Nanobody substitutions against bacterial D,D-heptose 1,7-bisphosphate phosphatase

Target phosphatase: MPKPAIFLDRDGTLIEERHYLSEPAQVSIFPGAIEALSQLSQAGYALVIVTNQSGIGRGLFTEDQLAIVHRHLEKSLADGGVSLDGIYHCPHAPDQACECRKPLPGLVRRACDDLGLDPARSWVIGDKPADVALGMNVGARPILVLTGYGESSRTAPEVAAASAHIAEDLPSATRFILDSH

Starting binder: EVQLVESGGGLVQPGGSLRLSCAASGFTLSDVYRIGWVRRAPGKGEELVARLYVRNGHTSYADSVKGRFTISADISKNTAYLQMNSLRVEDTAVYYCAKSSSVEYSGEYDFDYWGQGTLVTVSS

A model of the two together, with the target as the first chain:
């Protein structure tokens, strides 16, 4: 039976928002995020990052630079006892045609095929209207967090249309998910 | 030294079976994220026929081999396998074992190490 997952935005949700983050030293994991992810993993959720990285399509940094950042992030999580099940990124600029830039479903569909995941039993957590819309597009339950761009996102039509739960941060989103479990 | 060494290829009649082995050395399969079997048929491109995600045990297959091929791993022997049943002439190819240690998706065929391949010939 396909497993439930947490499809997690990177910037503004797991780590502090940095415009066109391209170096490991720029990674700053929010307080309580590692413990929250550990609780979700222990509850049986696969942990999958899905992130738009338009800096690649804009020529501001490379796939290799992003890979170095993500290996650093993975190590930081592992030092706190958390193993990710996958990282999926869209490298395209907003004006490039693709199937993967959120809220398009391509990253989630790829992860579900690769890892045997069920979006109907899954959550999408992010701080932007695109993350909420992504949840709707793939049949997962969206949660908007108020870190990053979340405060400005909470009034977006996508949030109302989805009836998305609004949580202060990733630890609060985690408590909501586990109480609904 | 990191190595993946395939074995078990050979000549087999249609309807027959083979088991390919992929012996890993210089690293532990338990540390691998993804193992794949890729084949190259004469005059054709690459086809990823089977993949195994080591951490969660999930497997998936190309439509062309679904129900006939099974990928597995024996961590205690540091070896991955491809069981090939009900073989067809179109399964004739060189079969490569490949692995990736990265949890990041960067393409269906983006592996960080490939074996040298083993030839499977299906012919009457």
């Amino acid at each position: 039976m396909p497993k439930p997952a947490i499809f997690l935005d990177r910037d503004g949700t797991l780590i502090e928002e940095r415009h066109y983050l391209s170096e490991p030293a720029q990674v700053s994991i929010f307080p309580g995020a590692i413990e929250a992810l550990s609780q979700l993993s222990q509850a049986g959720y696969a942990l999958v990052i899905v992130t738009n990285q338009s800096g690649i399509g804009r020529g501001l940094f490379t796939e290799d630079q992003l890979a170095i950042v993500h290996r650093h992030l993975e190590k930081s999580l592992a030092d706190g006892g958390v193993s990710l099940d996958g990282i999926y990124h869209c490298p395209h600029a907003p004006d490039q045609a693709c199937e993967c830039r959120k809220p398009l479903p391509g990253l989630v569909r790829r992860a579900c095929d690769d890892l045997g995941l069920d979006p109907a039993r899954s959550w999408v957590i992010g701080d932007k209207p695109a993350d909420v819309a992504l949840g709707m597009n793939v049949g997962a339950r969206p949660i908007l967090v108020l870190t990053g761009y979340g405060e400005s996102s909470r009034t977006a039509p996508e949030v109302a249309a989805a009836s998305a739960h609004i949580a202060e941060d990733l630890p609060s989103a985690t408590r909501f998910i586990l109480d609904s479990h | 030294e990191v190595q993946l060494v395939e074995s078990g290829g050979g000549l087999v009649q249609p309807g027959g079976s083979l088991r390919l082995s992929c012996a890993a050395s210089g690293f532990t399969l338990s540390d691998v994220y993804r193992i794949g079997w890729v084949r190259r048929a004469p005059g054709k491109g690459e086809e990823l026929v089977a993949r195994l995600y080591v951490r969660n045990g999930h497997t998936s297959y190309a439509d062309s081999v679904k129900g006939r091929f099974t990928i597995s791993a024996d961590i205690s022997k540091n070896t991955a396998y491809l069981q090939m049943n009900s073989l067809r002439v179109e399964d004739t190819a060189v079969y490569y074992c490949a692995k990736s240690s990265s949890v990041e998706y960067s393409g269906e065929y983006d592996f960080d190490y490939w074996g040298q391949g083993t030839l499977v010939t299906v012919s009457s």

All structures and binding outcomes here are computed predictions, not measurements.

With Tyr33Ala/Tyr53Arg/Arg55Ser, is the starting binder expected to become less sticky toward the target?

Prediction: Yes, far less sticky, so the starting design remains the baseline. Binder Tyr33 gives up a ring that rests on target Asp85, Tyr53 one that covers target Asp114 and Leu115, and Arg55 its salt bridge to target Glu74. The mutant has no reliable placement, and the three effects cannot be separated.

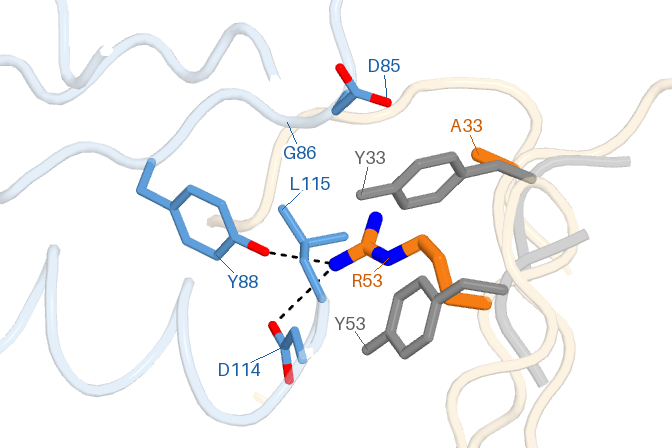
Tyr53Arg and Tyr33Ala near target Asp85, Asp114 and Leu115, with old side chains gray, new ones orange and target residues blue. Throughout, dashed lines are the polar contacts of just the one model drawn; the discussion ignores those that don't recur across predictions.

If we swap in Tyr33Phe/Tyr53Phe, does the modelled binder hold on any differently?

Prediction: Yes, it loses much of its hold, and the baseline stays. No dependable complex emerges, although phenylalanine keeps both rings. The hydroxyls may therefore matter, perhaps through binder Tyr33's hydrogen bond to the target's Asp85 backbone.

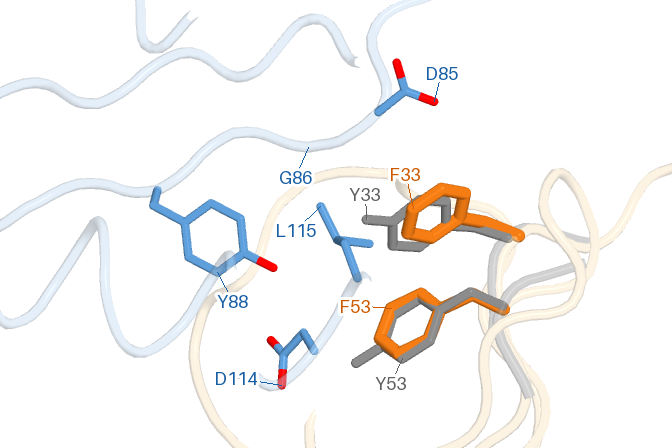
Tyr33Phe/Tyr53Phe near target Asp85, Asp114 and Leu115.

Is Thr28Ser/Ser101Asp worth synthesizing if the goal is tighter binding?

Prediction: No, it probably binds far worse and is dropped. Neither binder position touches the target steadily in the baseline, so contacts do not explain why the docking becomes uncertain.

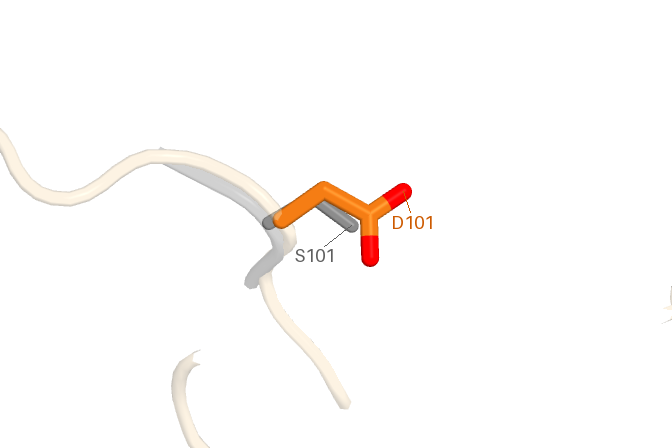
Ser101Asp, with no target residue near enough to show.

Could Arg55Asn/Tyr105Trp weaken the predicted interaction?

Prediction: Yes, severely; the complex becomes unreliable and the baseline stands. Asparagine cannot keep binder Arg55's salt bridge to target Glu74, and tryptophan may be too bulky where binder Tyr105 meets target Tyr88 and Arg110. Either could be responsible.

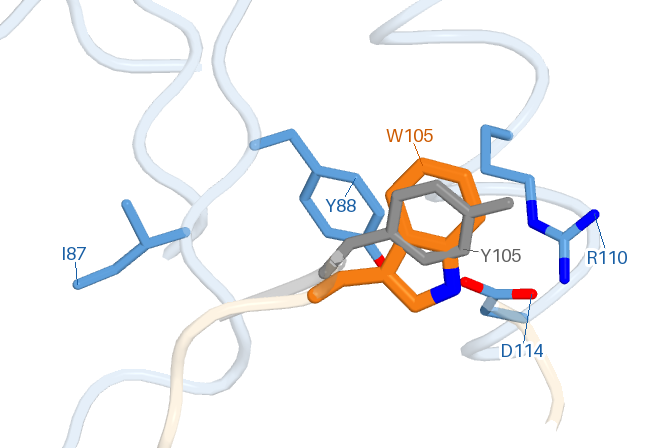
Tyr105Trp beside target Ile87, Tyr88 and Arg110.

Is Tyr53Arg/Val103Ile/Glu104Tyr expected to strengthen binding?

Prediction: No, it probably weakens it greatly and is discarded. In the baseline's CDR3 loop, Val103 pairs its backbone with target Ile87, and Glu104 hydrogen-bonds to target His70 and His89. Larger side chains might crowd this stretch, while binder Arg53 would bring charge beside target Leu115, but no trustworthy arrangement is available to check.

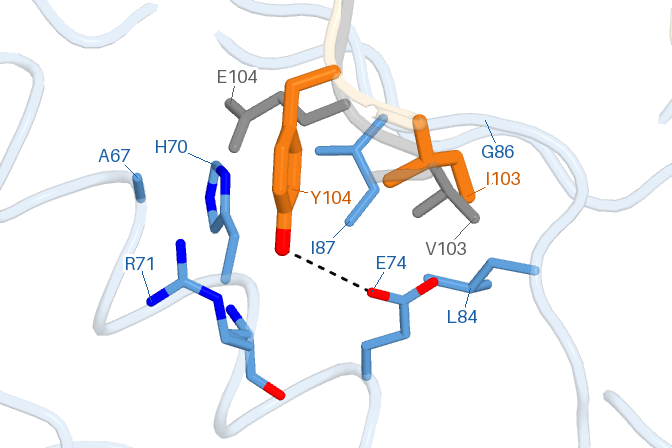
Glu104Tyr and Val103Ile near target His70, Glu74 and Ile87.

With Tyr33Arg/Arg55Ser, does the modelled binder become less sticky?

Prediction: Yes, much less, leaving the baseline unchanged. The mutant finds no convincing fit. Binder Tyr33's ring against target Asp85 is gone, and serine lacks the reach and charge with which binder Arg55 engages target Leu84 and Glu74.

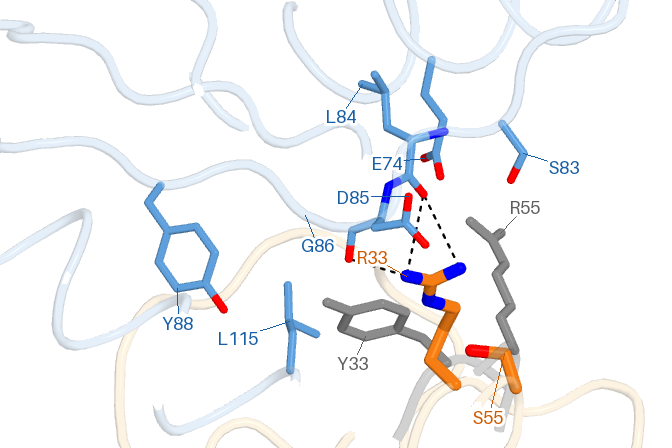
Tyr33Arg/Arg55Ser near target Glu74, Leu84 and Asp85.

If we swap in Glu104Ile/Asp110Tyr, does the predicted hold change?

Prediction: Yes, the mutant holds on better and becomes the baseline. Binder position 104 trades hydrogen bonds to target His70 and His89 for isoleucine packing against target His70, Arg71 and Ile87, suggesting that this patch suits a nonpolar side chain. Binder Tyr53 shifts from target Asp114 to Asp85, and binder Arg55 gains a hydrogen bond to target Ser83. Binder Tyr110 makes no lasting contact but may still contribute.

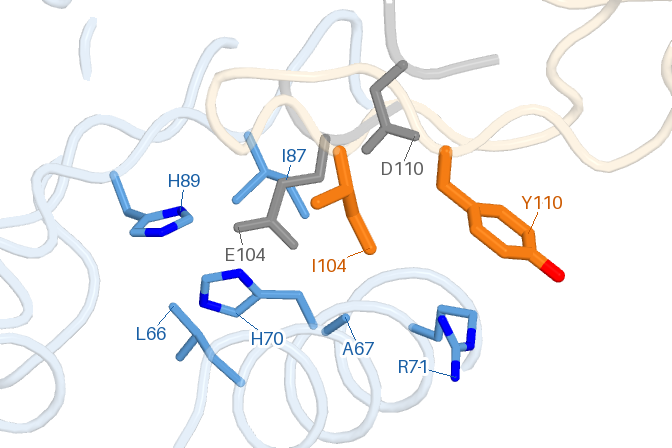
Glu104Ile/Asp110Tyr with target His70, Arg71, Ile87 and His89.

For tighter binding, is Ile104Glu/Tyr109Asp worth making?

Prediction: No, it probably binds far worse and is set aside. Binder Ile104's nonpolar side chain is lost, and no credible complex forms. The starting design docks with glutamate there, so the added charge at binder position 109 may also hurt, although Tyr109 has no steady target partner.

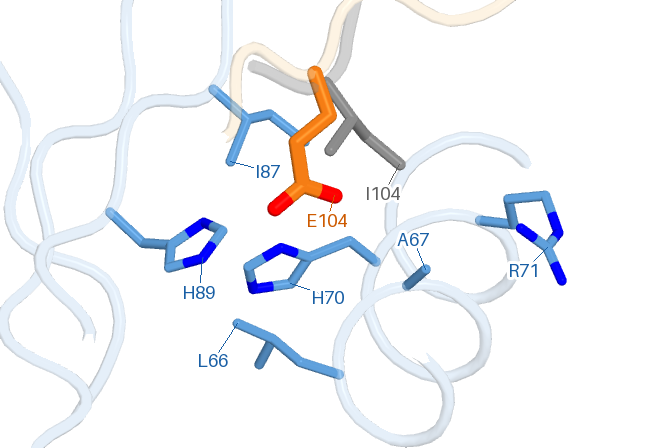
Ile104Glu near target His70, Arg71 and Ile87.

Could Arg51Asn/Val103Lys/Ser106Lys weaken the modelled interaction?

Prediction: Yes, it likely does, so the baseline stays. Binder position 51 loses its salt bridges to target Asp113 and Asp114, and binder Lys106 sits near the like-charged target Arg71. Binder Lys103 gains a salt bridge to target Glu74 but packs less broadly than valine. The losses apparently outweigh the gains.

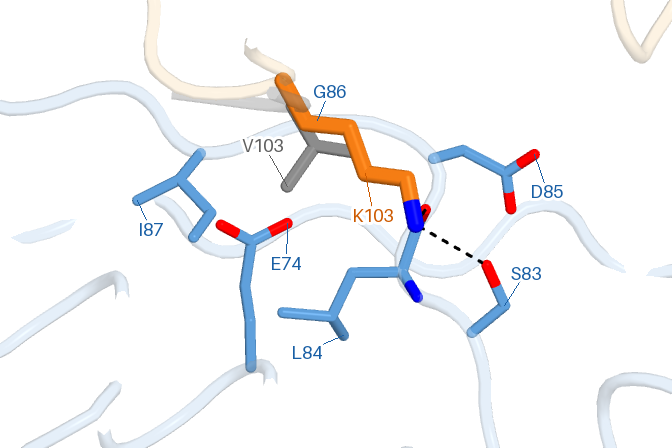
Val103Lys among target Glu74, Ser83, Leu84 and Ile87.

Is Ser101Phe/Tyr109Val predicted to strengthen binding?

Prediction: No, it probably weakens it and is not kept. Neither binder position has a steady contact beforehand; afterward Phe101 only grazes target Glu74, and Val109 still has none. The cost may be indirect, since target Asp85 loses its hydrogen bond from binder Tyr53 and its salt bridge with binder Arg55.

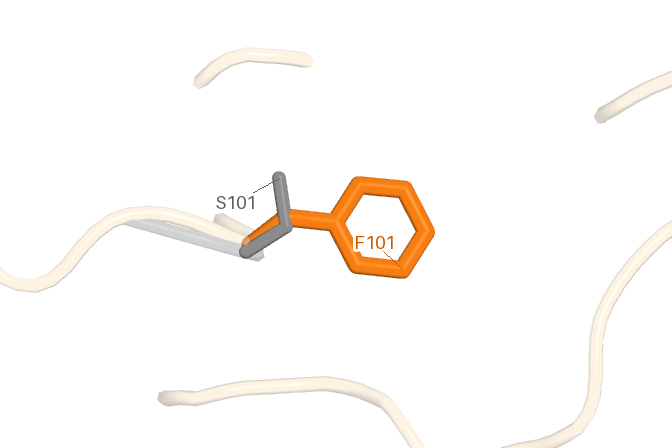
Ser101Phe, with no target residue close enough to draw.

With Tyr33Phe/Ser102Ala, is the binder expected to be less sticky?

Prediction: Yes, by a wide margin, and the baseline stands. Each substitution removes a hydroxyl, and the docking becomes doubtful. Contacts explain little: in this baseline Tyr33 has no persistent partner, and Ser102 merely brushes target Glu74.

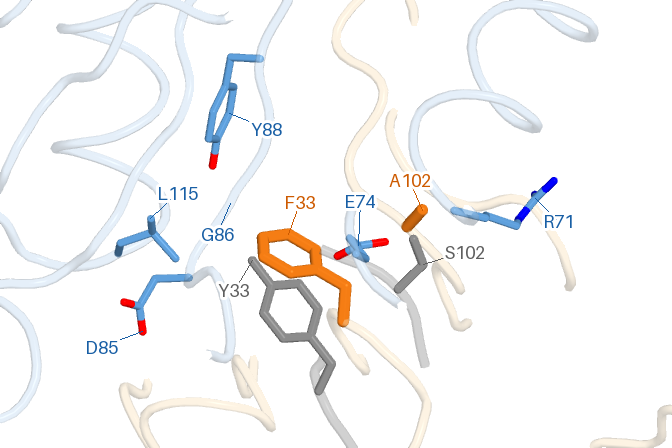
Tyr33Phe/Ser102Ala near target Glu74 and Asp85.

With Leu29Ile/Ser106Arg swapped in, does the modelled binder grip any differently?

Prediction: Yes, it grips better, making this the baseline. Binder Ser106 only skims the target, whereas arginine reaches a salt bridge with target Asp64 and lies against Ala67, plausibly offsetting repulsion from target Arg71. Binder Tyr53 moves its hydrogen bond from target Asp85 to Asp114. Binder position 29 stays off the interface, its share unknown.

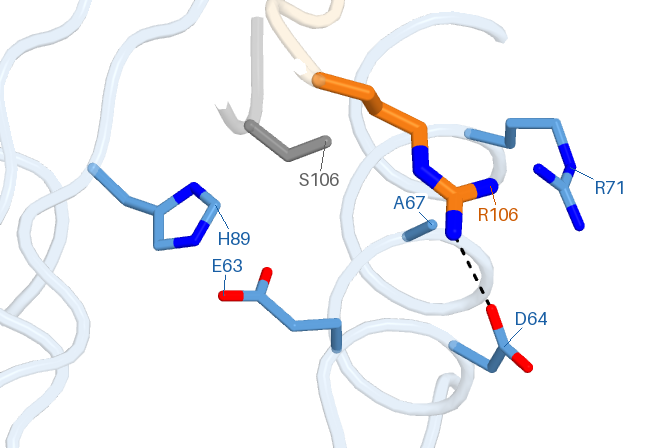
Ser106Arg near target Asp64, Ala67 and Arg71.

Is Tyr33Arg/Arg106Ser/Tyr109Asn worth synthesizing for tighter binding?

Prediction: Yes, it likely binds better, and it becomes the baseline. Binder position 33 exchanges contact with target Asp85 for hydrogen bonds to target Ser83 and the Leu84 backbone. Binder Ser106 forgoes the bridge to target Asp64 but settles against target Tyr88 and His89, bonding to the latter's backbone. Binder position 109 still lacks steady contact. Tyr33Arg fares badly alongside Arg55Ser, so its effect may depend on keeping binder Arg55, which here regains target Ser83 and Asp85.

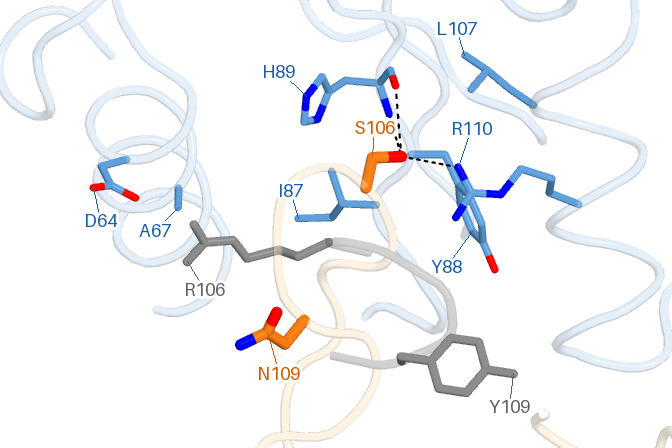
Arg106Ser and Tyr109Asn with target Asp64, Tyr88 and His89.

Could Arg33Lys/Ile104Phe/Glu108Gly weaken the computed interaction?

Prediction: Yes, greatly, so it is dropped. Binder Lys33 keeps the bond to target Ser83 but not to Leu84, and binder position 108 remains uninvolved. Binder Phe104 adds packing against target Arg71 and Ile87, yet neighboring Tyr105 loses its backbone bond to target Ile87. The larger ring may displace the loop.

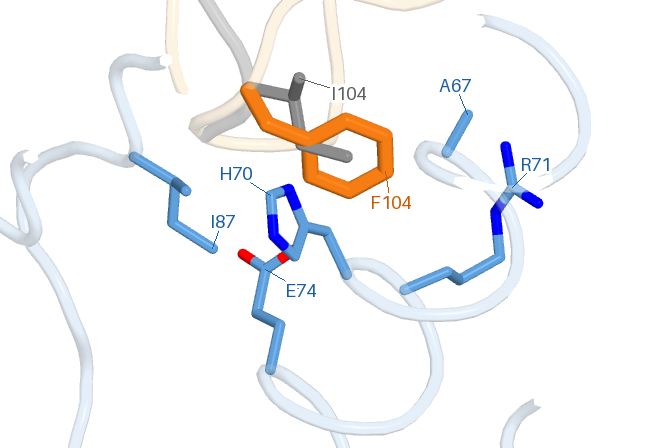
Ile104Phe against target Ala67, His70, Arg71 and Ile87.

Is Ile104Val/Tyr105Asn/Glu108Ser expected to strengthen binding?

Prediction: No, it probably weakens it, and the baseline stays. Binder Val104 still rests on target Ala67 and His70, and binder Ser108 just reaches target Asp64. The likelier cost is binder Asn105, which loses tyrosine's broad contact with target Gly86, Tyr88, Asp114 and Leu115. The loop's backbone pairing with target Ile87 also disappears.

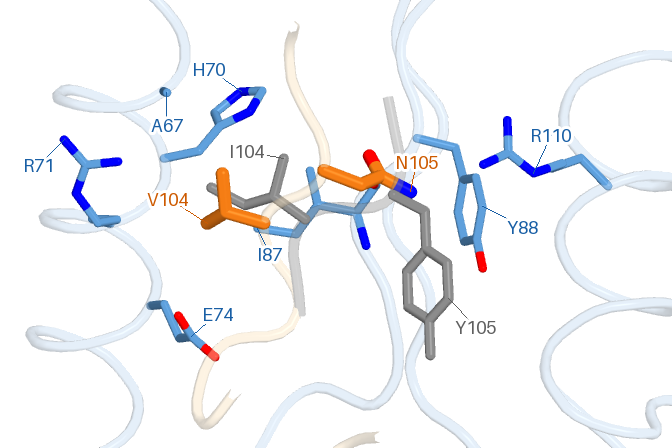
Tyr105Asn and Ile104Val near target His70, Ile87 and Tyr88.

With Arg33Lys/Tyr53Lys, does predicted stickiness fall?

Prediction: Yes, sharply, and the mutant is discarded. Binder Lys33 loses arginine's bonds to target Ser83 and Leu84. Binder Lys53 still touches target Leu115 but drops the bond to Asp85, and binder Asn56 releases the target's Leu115 backbone. Positive charge alone seems unable to replace these hydrogen bonds.

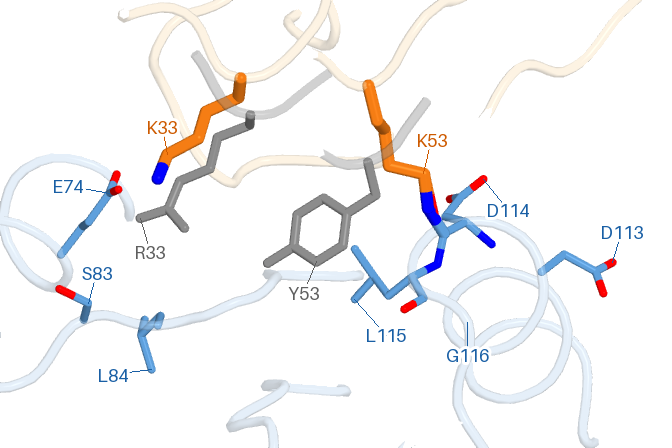
Tyr53Lys and Arg33Lys near target Ser83, Leu84 and Leu115.

If we swap in Val103Met/Ser106His, does the predicted hold differ?

Prediction: Yes, much of it is lost, and the baseline remains. Binder Met103 keeps its backbone bond to target Ile87, but its packing moves from target Glu74 and Ile87 to Asp85 and Gly86. Binder His106 leaves target Tyr88 and His89 and scarcely meets Ala67. Either side chain may be too large for the original fit.

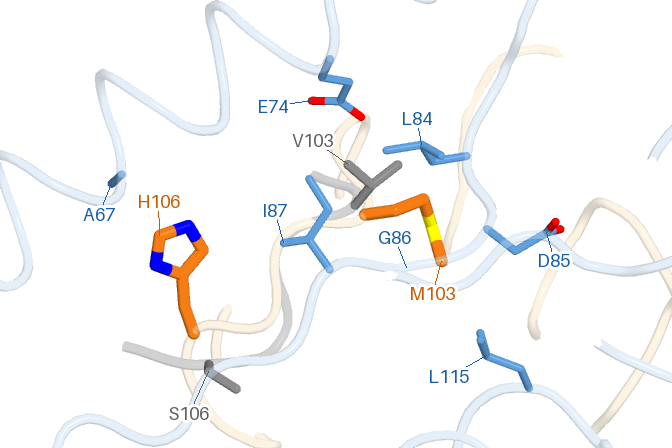
Val103Met/Ser106His near target Ala67, Glu74, Asp85 and Ile87.

The best design overall carries Leu29Ile/Tyr33Arg/Glu104Ile/Tyr109Asn/Asp110Tyr and is predicted to bind far better than the start: EVQLVESGGGLVQPGGSLRLSCAASGFTISDVRRIGWVRRAPGKGEELVARLYVRNGHTSYADSVKGRFTISADISKNTAYLQMNSLRVEDTAVYYCAKSSSVIYSGENYFDYWGQGTLVTVSS

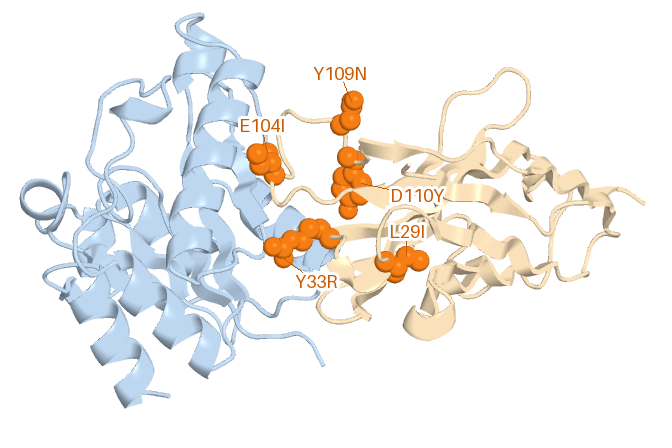
The final complex, with the target pale blue, the binder pale orange and side chains that differ from the start as orange spheres.

The predictions favor a CDR3 whose Val103 and Tyr105 pair their backbones with target Ile87. They favor compact valine at binder position 103, isoleucine at 104 against target Ala67 and His70, and tyrosine at 105 across target Tyr88 and Leu115. Binder position 106 accepts serine beside target His89 or arginine reaching target Asp64, and binder Tyr110 ends up bonded to target Asp114.

In the other loops, they favor binder Arg33 and Arg55 along target Ser83 to Asp85, Tyr53 between target Asp85 and Leu115, and Arg51 opposite the acidic target Asp113 and Asp114. Binder Asn56, His58 and Ser60 add hydrogen bonds but are untested.

The predictions disfavor mutants with lysine or phenylalanine at binder position 33, replacements at 51, 53, 55 or 105, larger residues at 101 or 103, or aromatic rings at 104. Every mutant combines substitutions, so each single-position preference remains an inference.